Editing a nanobody against RanGAP

The target is the Ran GTPase-activating protein (RanGAP) of Fuerstiella marisgermanici.

Target sequence: MRWPWGEGGLNCVQAMPALEMLYLDNSQISDESFSEFAANCSSSNPKLSAVFLENCAITDASKAALLQLVQHPSMSKLRLTGTKISRAVFEELFAAAPELSFSYGIGGGAEE

Starting nanobody, numbered sequentially along the chain: EVQLVESGGGLVQAGGSLRLSCVASGITSDDYMLAWYRQPPGNERDWVATIWSDLVKYADSVKGRFTVSRDNAKNTLYLQMNSLEPEDTATYYCWDPDTEIWGQGTLVTVSS

Predicted starting complex, target first:
């Protein structure tokens, strides 16, 4: 089964209105599953404040989803180290939500 | 490993200036993200500024008065604080969002 969040990726999260932190580190979440989650999270997860995507294979195809996520009213932390997100996309995220606590793949991520 | 050591805190009169330093060992990239936070006495830690690459974002409360810079040859992050106000009194922390490591903090007291 996928890392702790059942079959179908993130569908189970929609039934968690009290969720504050979503840990997806090292998961195989696709751009499609992430985009579906992001489109619903402001209504389904109104208290969500932190999303951890370290070492996930999401790409620049998730740009729109990431921009939606950083505009979530409760969002304070987004961890992107080790993803396939380009520097250019991250610059847009950084500019759009400067108060969020970000991480981004600058050599310090999933070190062993 | 990342280690963060703040220094430069002290007592200064309102309207004065102070420069804080954060020596960051274990960081090897110009693109490494670092942040300044501060914790006023009896309050939560508040975000002050974040630097990533050559981009810096500031909290509204310090914008125009505080300047962040970095000397990569010395692995040192600076916080230049001008036009200090009593409300700037706090313990100032350097924070690495990638490893989630905090420095020990340096106390700044602004007297009127």
């Amino acid at each position: 089964m996928r890392w702790p969040w059942g079959e179908g990726g993130l569908n189970c999260v929609q039934a968690m209105p009290a969720l504050e932190m979503l840990y997806l580190d090292n998961s195989q979440i696709s751009d499609e599953s992430f985009s579906e989650f992001a489109a619903n999270c402001s209504s389904s997860n109104p208290k969500l404040s932190a999303v951890f995507l370290e070492n996930c294979a999401i790409t620049d195809a998730s740009k729109a989803a990431l921009l939606q996520l950083v505009q979530h009213p409760s969002m304070s932390k987004l961890r992107l180290t080790g993803t396939k997100i380009s520097r250019a996309v991250f610059e847009e995220l950084f500019a759009a939500a400067p108060e969020l606590s970000f991480s981004y793949g600058i050599g310090g991520g999933a070190e062993e | 490993e990342v280690q963060l050591v703040e220094s430069g805190g002290g007592l200064v009169q309102a309207g004065g200036s102070l420069r804080l330093s954060c020596v960051a060992s274990g960081i090897t990239s110009d693109d490494y993200m670092l942040a300044w936070y501060r914790q006023p006495p009896g309050n939560e830690r508040d975000w002050v500024a974040t630097i990533w690459s050559d981009l810096v974002k500031y909290a509204d409360s310090v914008k125009g008065r505080f300047t962040v810079s970095r000397d990569n040859a010395k692995n040192t992050l600076y916080l230049q604080m001008n036009s200090l106000e009593p409300e700037d009194t706090a313990t100032y922390y350097c924070w690495d969002p990638d490893t989630e490591i905090w420095g020990q903090g340096t106390l700044v007291t602004v007297s009127s």

Every structure and binding effect here is computed, and none is measured.

The first candidate combines D31E and T50W. Binder D31 forms a salt bridge with target R87 and touches I106, while binder T50 sits against target F94. The variant is predicted to bind more weakly than the starting design, which remains the running best. Its placement is uncertain, but tryptophan may be too large for threonine's space.

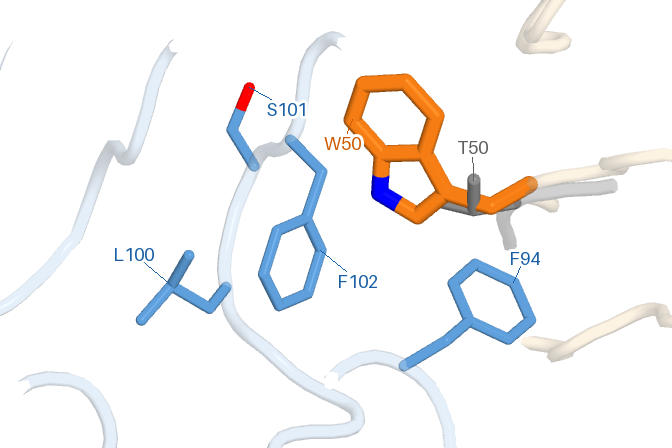
T50W near target F94 and F102, with the old side chain gray, the new one orange and target residues blue. In every panel, a dashed line is a polar contact in that particular model; the description keeps to bonds found in a majority of the models.

Next come W52I and D98Y. In CDR2, W52 lies across target R87, F90, E91, F94 and Y104; in CDR3, D98 hydrogen-bonds to target R79 and T81. With these edits made, the running best is expected to remain the better binder. No reliable pose emerges, though isoleucine would plausibly cover less of the target helix than a ring does.

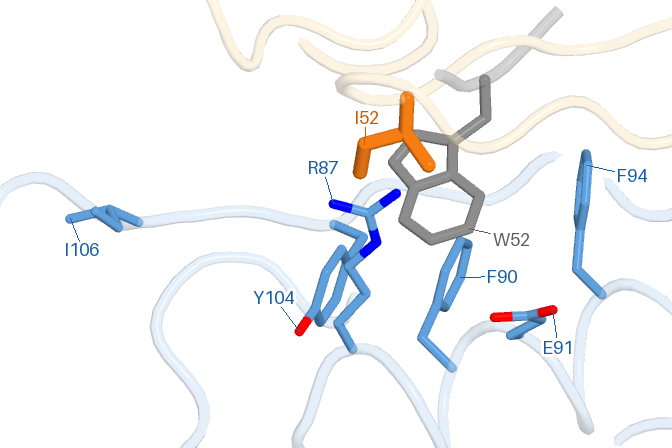
W52I among target R87, F90, E91, F94 and Y104.

Y32F and P97V change a tyrosine without a steady target contact and a proline with a backbone hydrogen bond to target R79. The predicted interface is worse than the running best's. The geometry is unresolved, but losing proline might loosen CDR3.

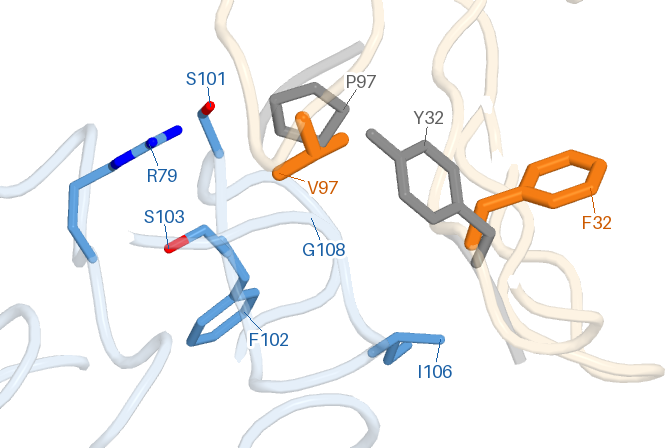
P97V and Y32F, overlaid on the earlier pose, near target R79, S101 and I106.

D31F, T50F and W95F put phenylalanine at positions touching target R87, F94 and S101, respectively. This variant is modelled as a far weaker binder and cannot be placed reliably. Removing the charge opposite R87 and crowding F94 could both contribute.

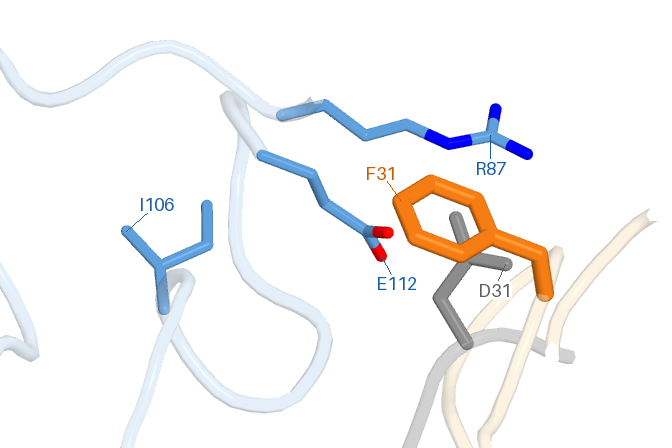
D31F near target R87 and I106.

M33F, L55F and K57E alter residues surrounding target F94, with M33 also reaching target F90 and F102, and K57 reaching target P98. If they go in, predicted binding falls sharply. Without a dependable pose, the loss cannot be assigned to any one edit.

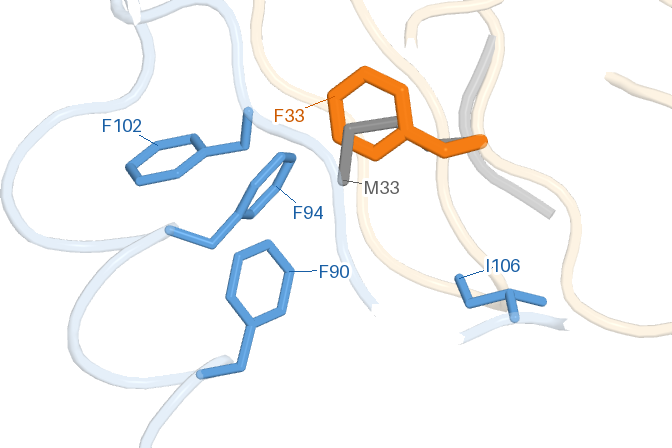
M33F, overlaid on the earlier pose, beside target F90, F94 and F102.

D98L and E100G remove two CDR3 acids: D98 hydrogen-bonds to target R79 and T81, and E100 forms salt bridges with target K77 and R79. The computed interface is much worse, and its arrangement unclear. That basic patch probably favors a negatively charged partner.

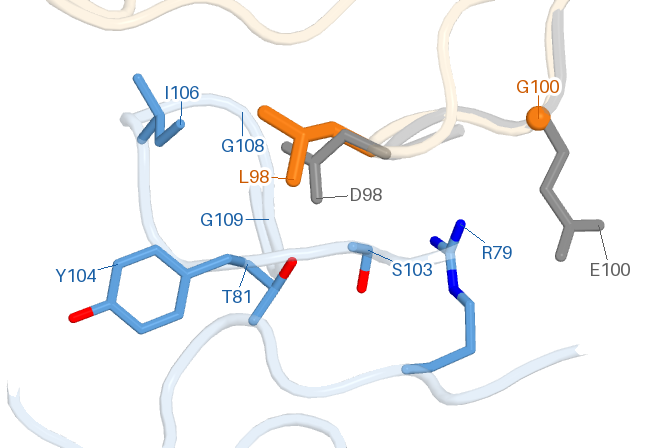
D98L and E100G, overlaid on the earlier pose, near target R79 and T81.

K57W and D98S replace the lysine lying against target F94 and P98 and the aspartate bonded to target R79 and T81. The variant is predicted to be far weaker, with no settled pose. Tryptophan's bulk or the missing acid could be responsible.

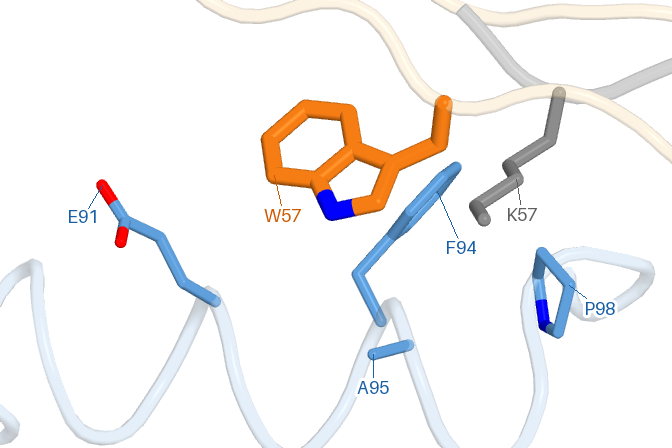
K57W near target F94, A95 and P98.

K57Y changes only that lysine beside target F94 and P98. With it, the running best is predicted to be outperformed, so K57Y is carried forward. The tyrosine keeps both contacts and adds target A95, suggesting that a flat ring suits this nonpolar helix end. The pose also shifts: binder T50 hydrogen-bonds to the backbone of target P98, and binder D98 gives up target T81 while taking over the R79 salt bridge from E100.

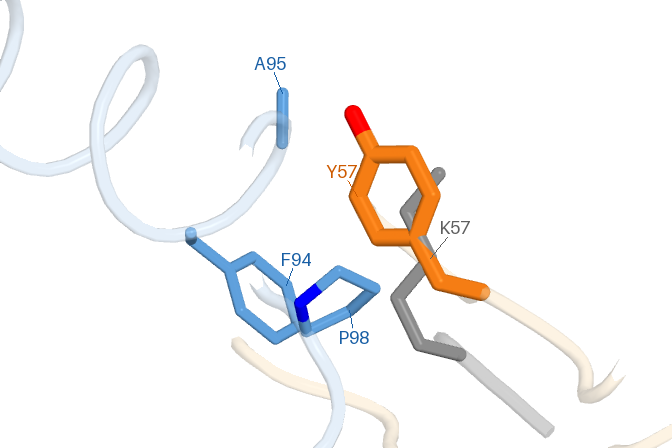
K57Y beside target F94, A95 and P98.

Y57R replaces the new ring on target F94, A95 and P98 with arginine. The predicted interface is far worse than the running best's. Its contacts cannot be read with confidence, but a flexible, charged side chain seems a poor match for this patch.

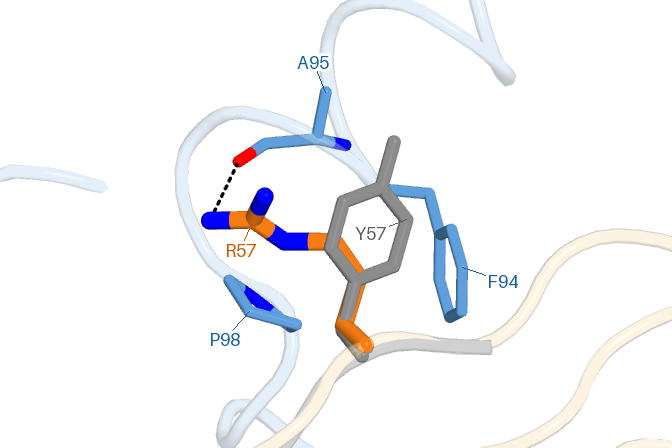
Y57R beside target F94, A95 and P98.

L55M edits a CDR2 leucine that now rests on target E91 and F94. The variant is computed to be the weaker binder. Methionine touches the same residues, so the contacts do not explain the loss.

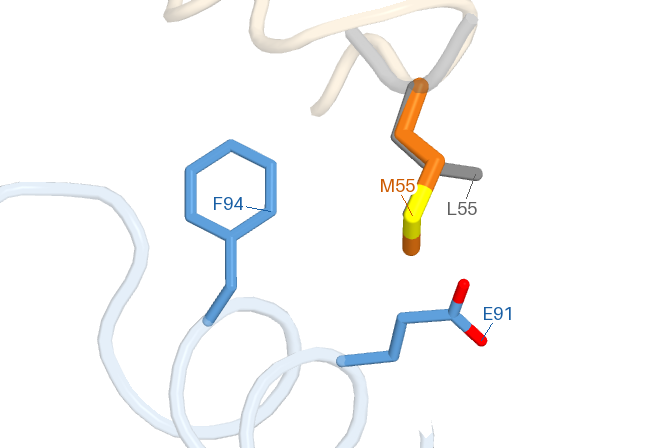
L55M beside target E91 and F94.

W52F shrinks the ring spanning target R87, F90, E91, F94 and Y104. If made, it is expected roughly to match the running best, which stays unchanged. Phenylalanine loses R87 and E91 but keeps the aromatic partners, which may be the ones that matter most.

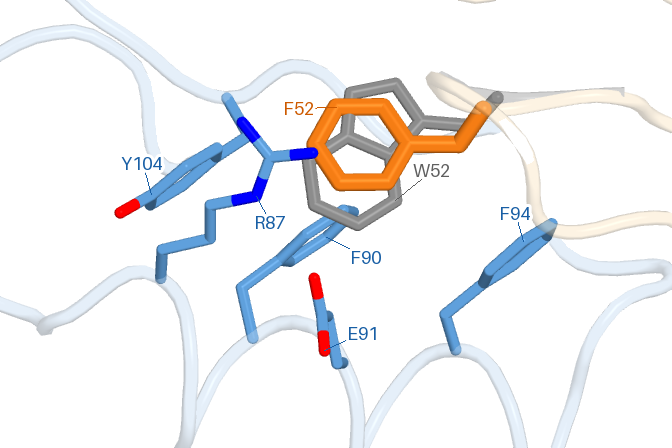
W52F among target R87, F90, E91, F94 and Y104.

W52F and L55M return together with S53N. The old W52 and L55 share target E91 and F94, while S53 hydrogen-bonds to target R87. The predicted interface is far better, and all three edits are carried forward. F52 now reaches all of tryptophan's former partners, M55 keeps leucine's, and N53 only grazes R87. Binder T50 loses its hydrogen bond and D98 its salt bridge, so the contacts do not account for the gain. Since neither W52F nor L55M helps alone, the cause may be S53N or the combination.

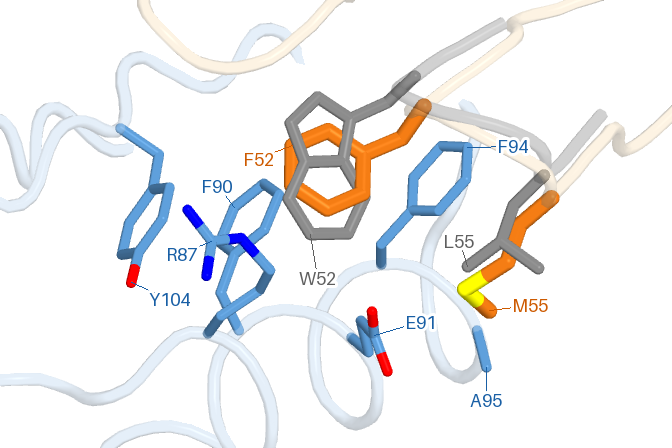
W52F and L55M near target F90, E91, F94 and Y104.

T50M lengthens the threonine against target F94. Built from the new running best, this variant is predicted to bind far more weakly and has no trustworthy pose. Together with the tryptophan and phenylalanine candidates, it suggests there is little spare room at binder position 50.

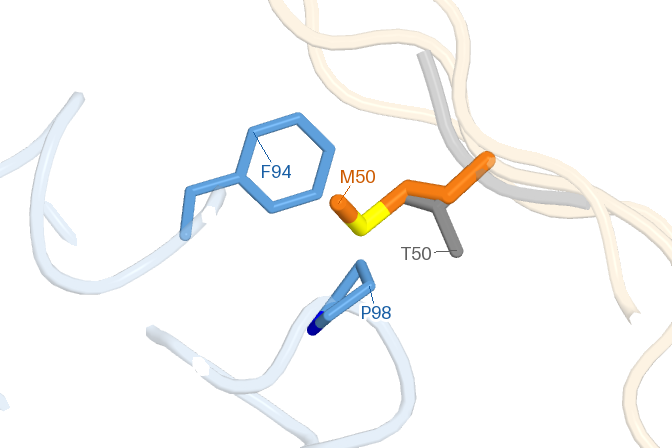
T50M, overlaid on the earlier pose, near target F94 and P98.

M33F and W95M change a CDR1 methionine on target F90 and F102 and a CDR3 tryptophan that just brushes target S101. With both in place, the candidate is expected to outperform the running best, and both are kept. F33 retains the aromatic contacts and adds target S103, while M95 makes no steady contact. Binder D98 gains hydrogen bonds to the backbone of target Y104 and G105, and E100 settles against target R79. Ring packing may help, perhaps with room freed at position 95, but neither edit is isolated and M33F also appeared in an earlier, much weaker candidate.

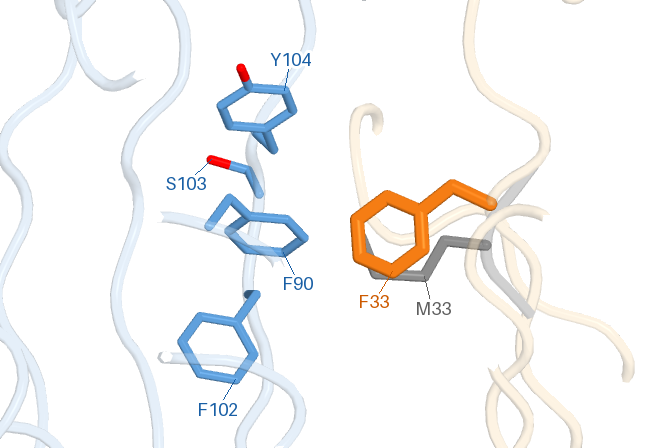
M33F beside target F90, F102 and S103.

F33L, F52I and P97V replace two rings that share target F90 and the proline whose backbone bonds to target R79. The modelled interface is much worse than the running best's. The pose is uncertain, but aliphatic side chains may fill this aromatic surface less well.

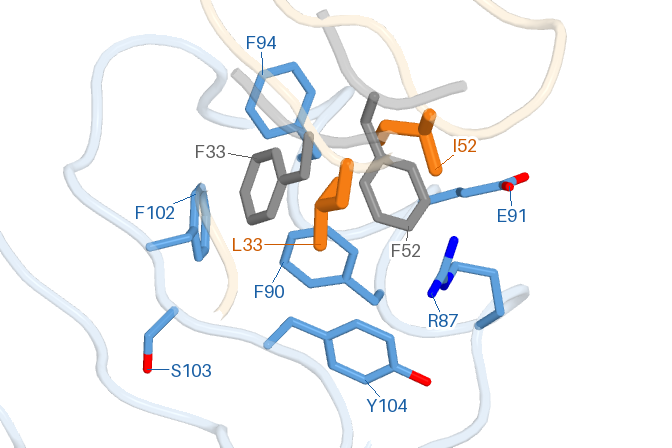
F52I and F33L among target F90, F94, F102 and Y104.

T28F, Y57K and P97H alter a threonine with no steady contact, the tyrosine on target F94, A95 and P98, and the proline bonded to target R79. The variant is predicted to be far weaker. F28 still has no steady partner, K57 keeps tyrosine's, and H97 adds contact with target S101 and a hydrogen bond to the F102 backbone. Binder D98 loses its bond to target G105. Given the result for K57Y alone, losing the ring probably contributes.

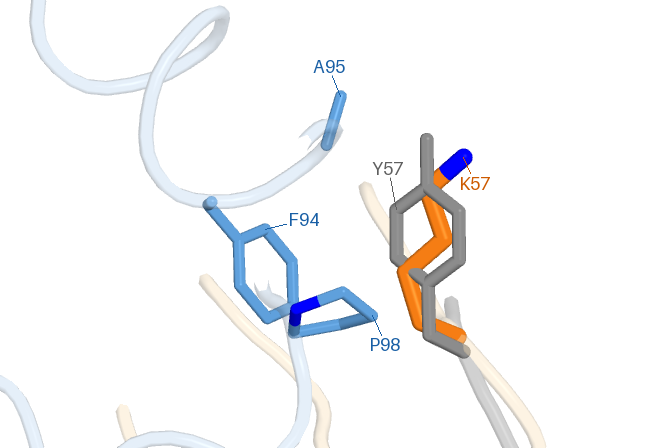
Y57K beside target F94, A95 and P98.

F33I and Y57K replace the ring on target F90, F102 and S103 and the ring at the helix end. If they go ahead, the running best is expected to remain much the better binder. K57 keeps the same neighbors, but I33 loses S103, and binder D98 trades its bonds to target Y104 and G105 for contacts with T81 and S103. Touching similar residues is apparently no substitute for covering them with a ring.

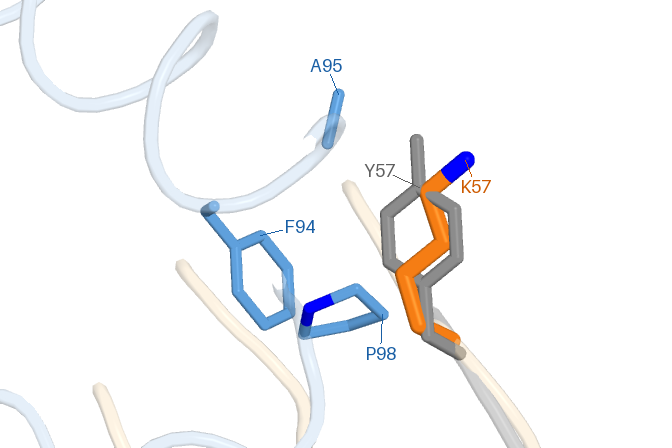
Y57K near target F94, A95 and P98.

D30G, F33W and Y57F change an aspartate that grazes target R87, along with those same two rings. The predicted interface is far worse, with no clear placement. Tryptophan may overfill its site, the tyrosine hydroxyl may matter, or glycine may loosen CDR1.

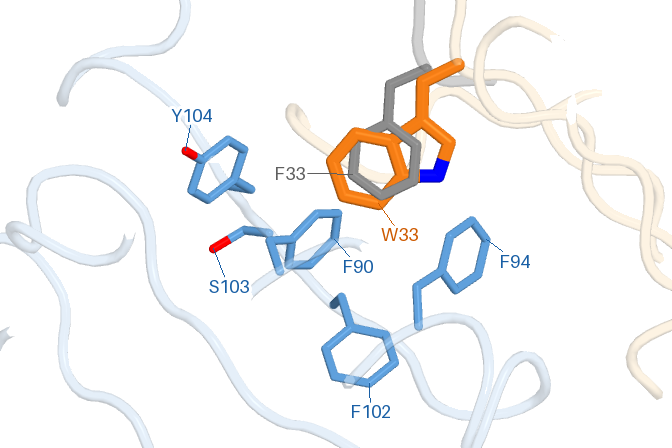
F33W among target F90, F94, F102 and S103.

F52H, D98L and E100D edit the ring over the target helix, the aspartate bonded to target R79, Y104 and G105, and the glutamate paired with target K77 and R79. This variant is computed to bind far more weakly, and its pose is unresolved. A more polar ring, a lost acid and a shorter reach are all plausible costs.

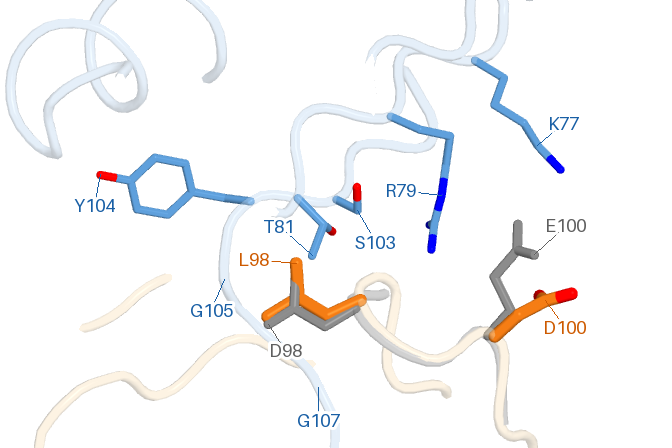
D98L and E100D, overlaid on the earlier pose, near target K77, R79, Y104 and G105.

The best design overall carries M33F, W52F, S53N, L55M, K57Y and W95M. It has a confidently modelled interface and is predicted to bind far better than the start.

Final sequence: EVQLVESGGGLVQAGGSLRLSCVASGITSDDYFLAWYRQPPGNERDWVATIFNDMVYYADSVKGRFTVSRDNAKNTLYLQMNSLEPEDTATYYCMDPDTEIWGQGTLVTVSS

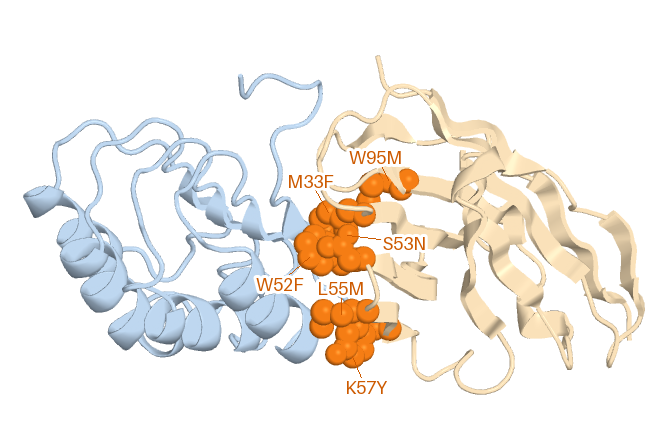
The final complex, with the target pale blue, the binder pale orange and side chains that differ from the start as orange spheres.

The predictions favor a binder that covers target F90, F94 and F102 with medium-sized aromatic rings: phenylalanine at binder positions 33 and 52, and tyrosine at 57. Around them sit a small T50 and framework W47, which lies against target P98 and E99. Binder N53 and M55 are favored in company with F52, and M95 in company with F33. At the polar edges, the predictions favor keeping binder D31 opposite target R87, E100 opposite target K77 and R79, and the hydrogen bonds of binder P97 and D98, though these positions were only edited alongside others. They disfavor bulk at 50 and charge at 57 and, less certainly, non-aromatic replacements for the rings at 33 and 52 or removal of the CDR3 acids.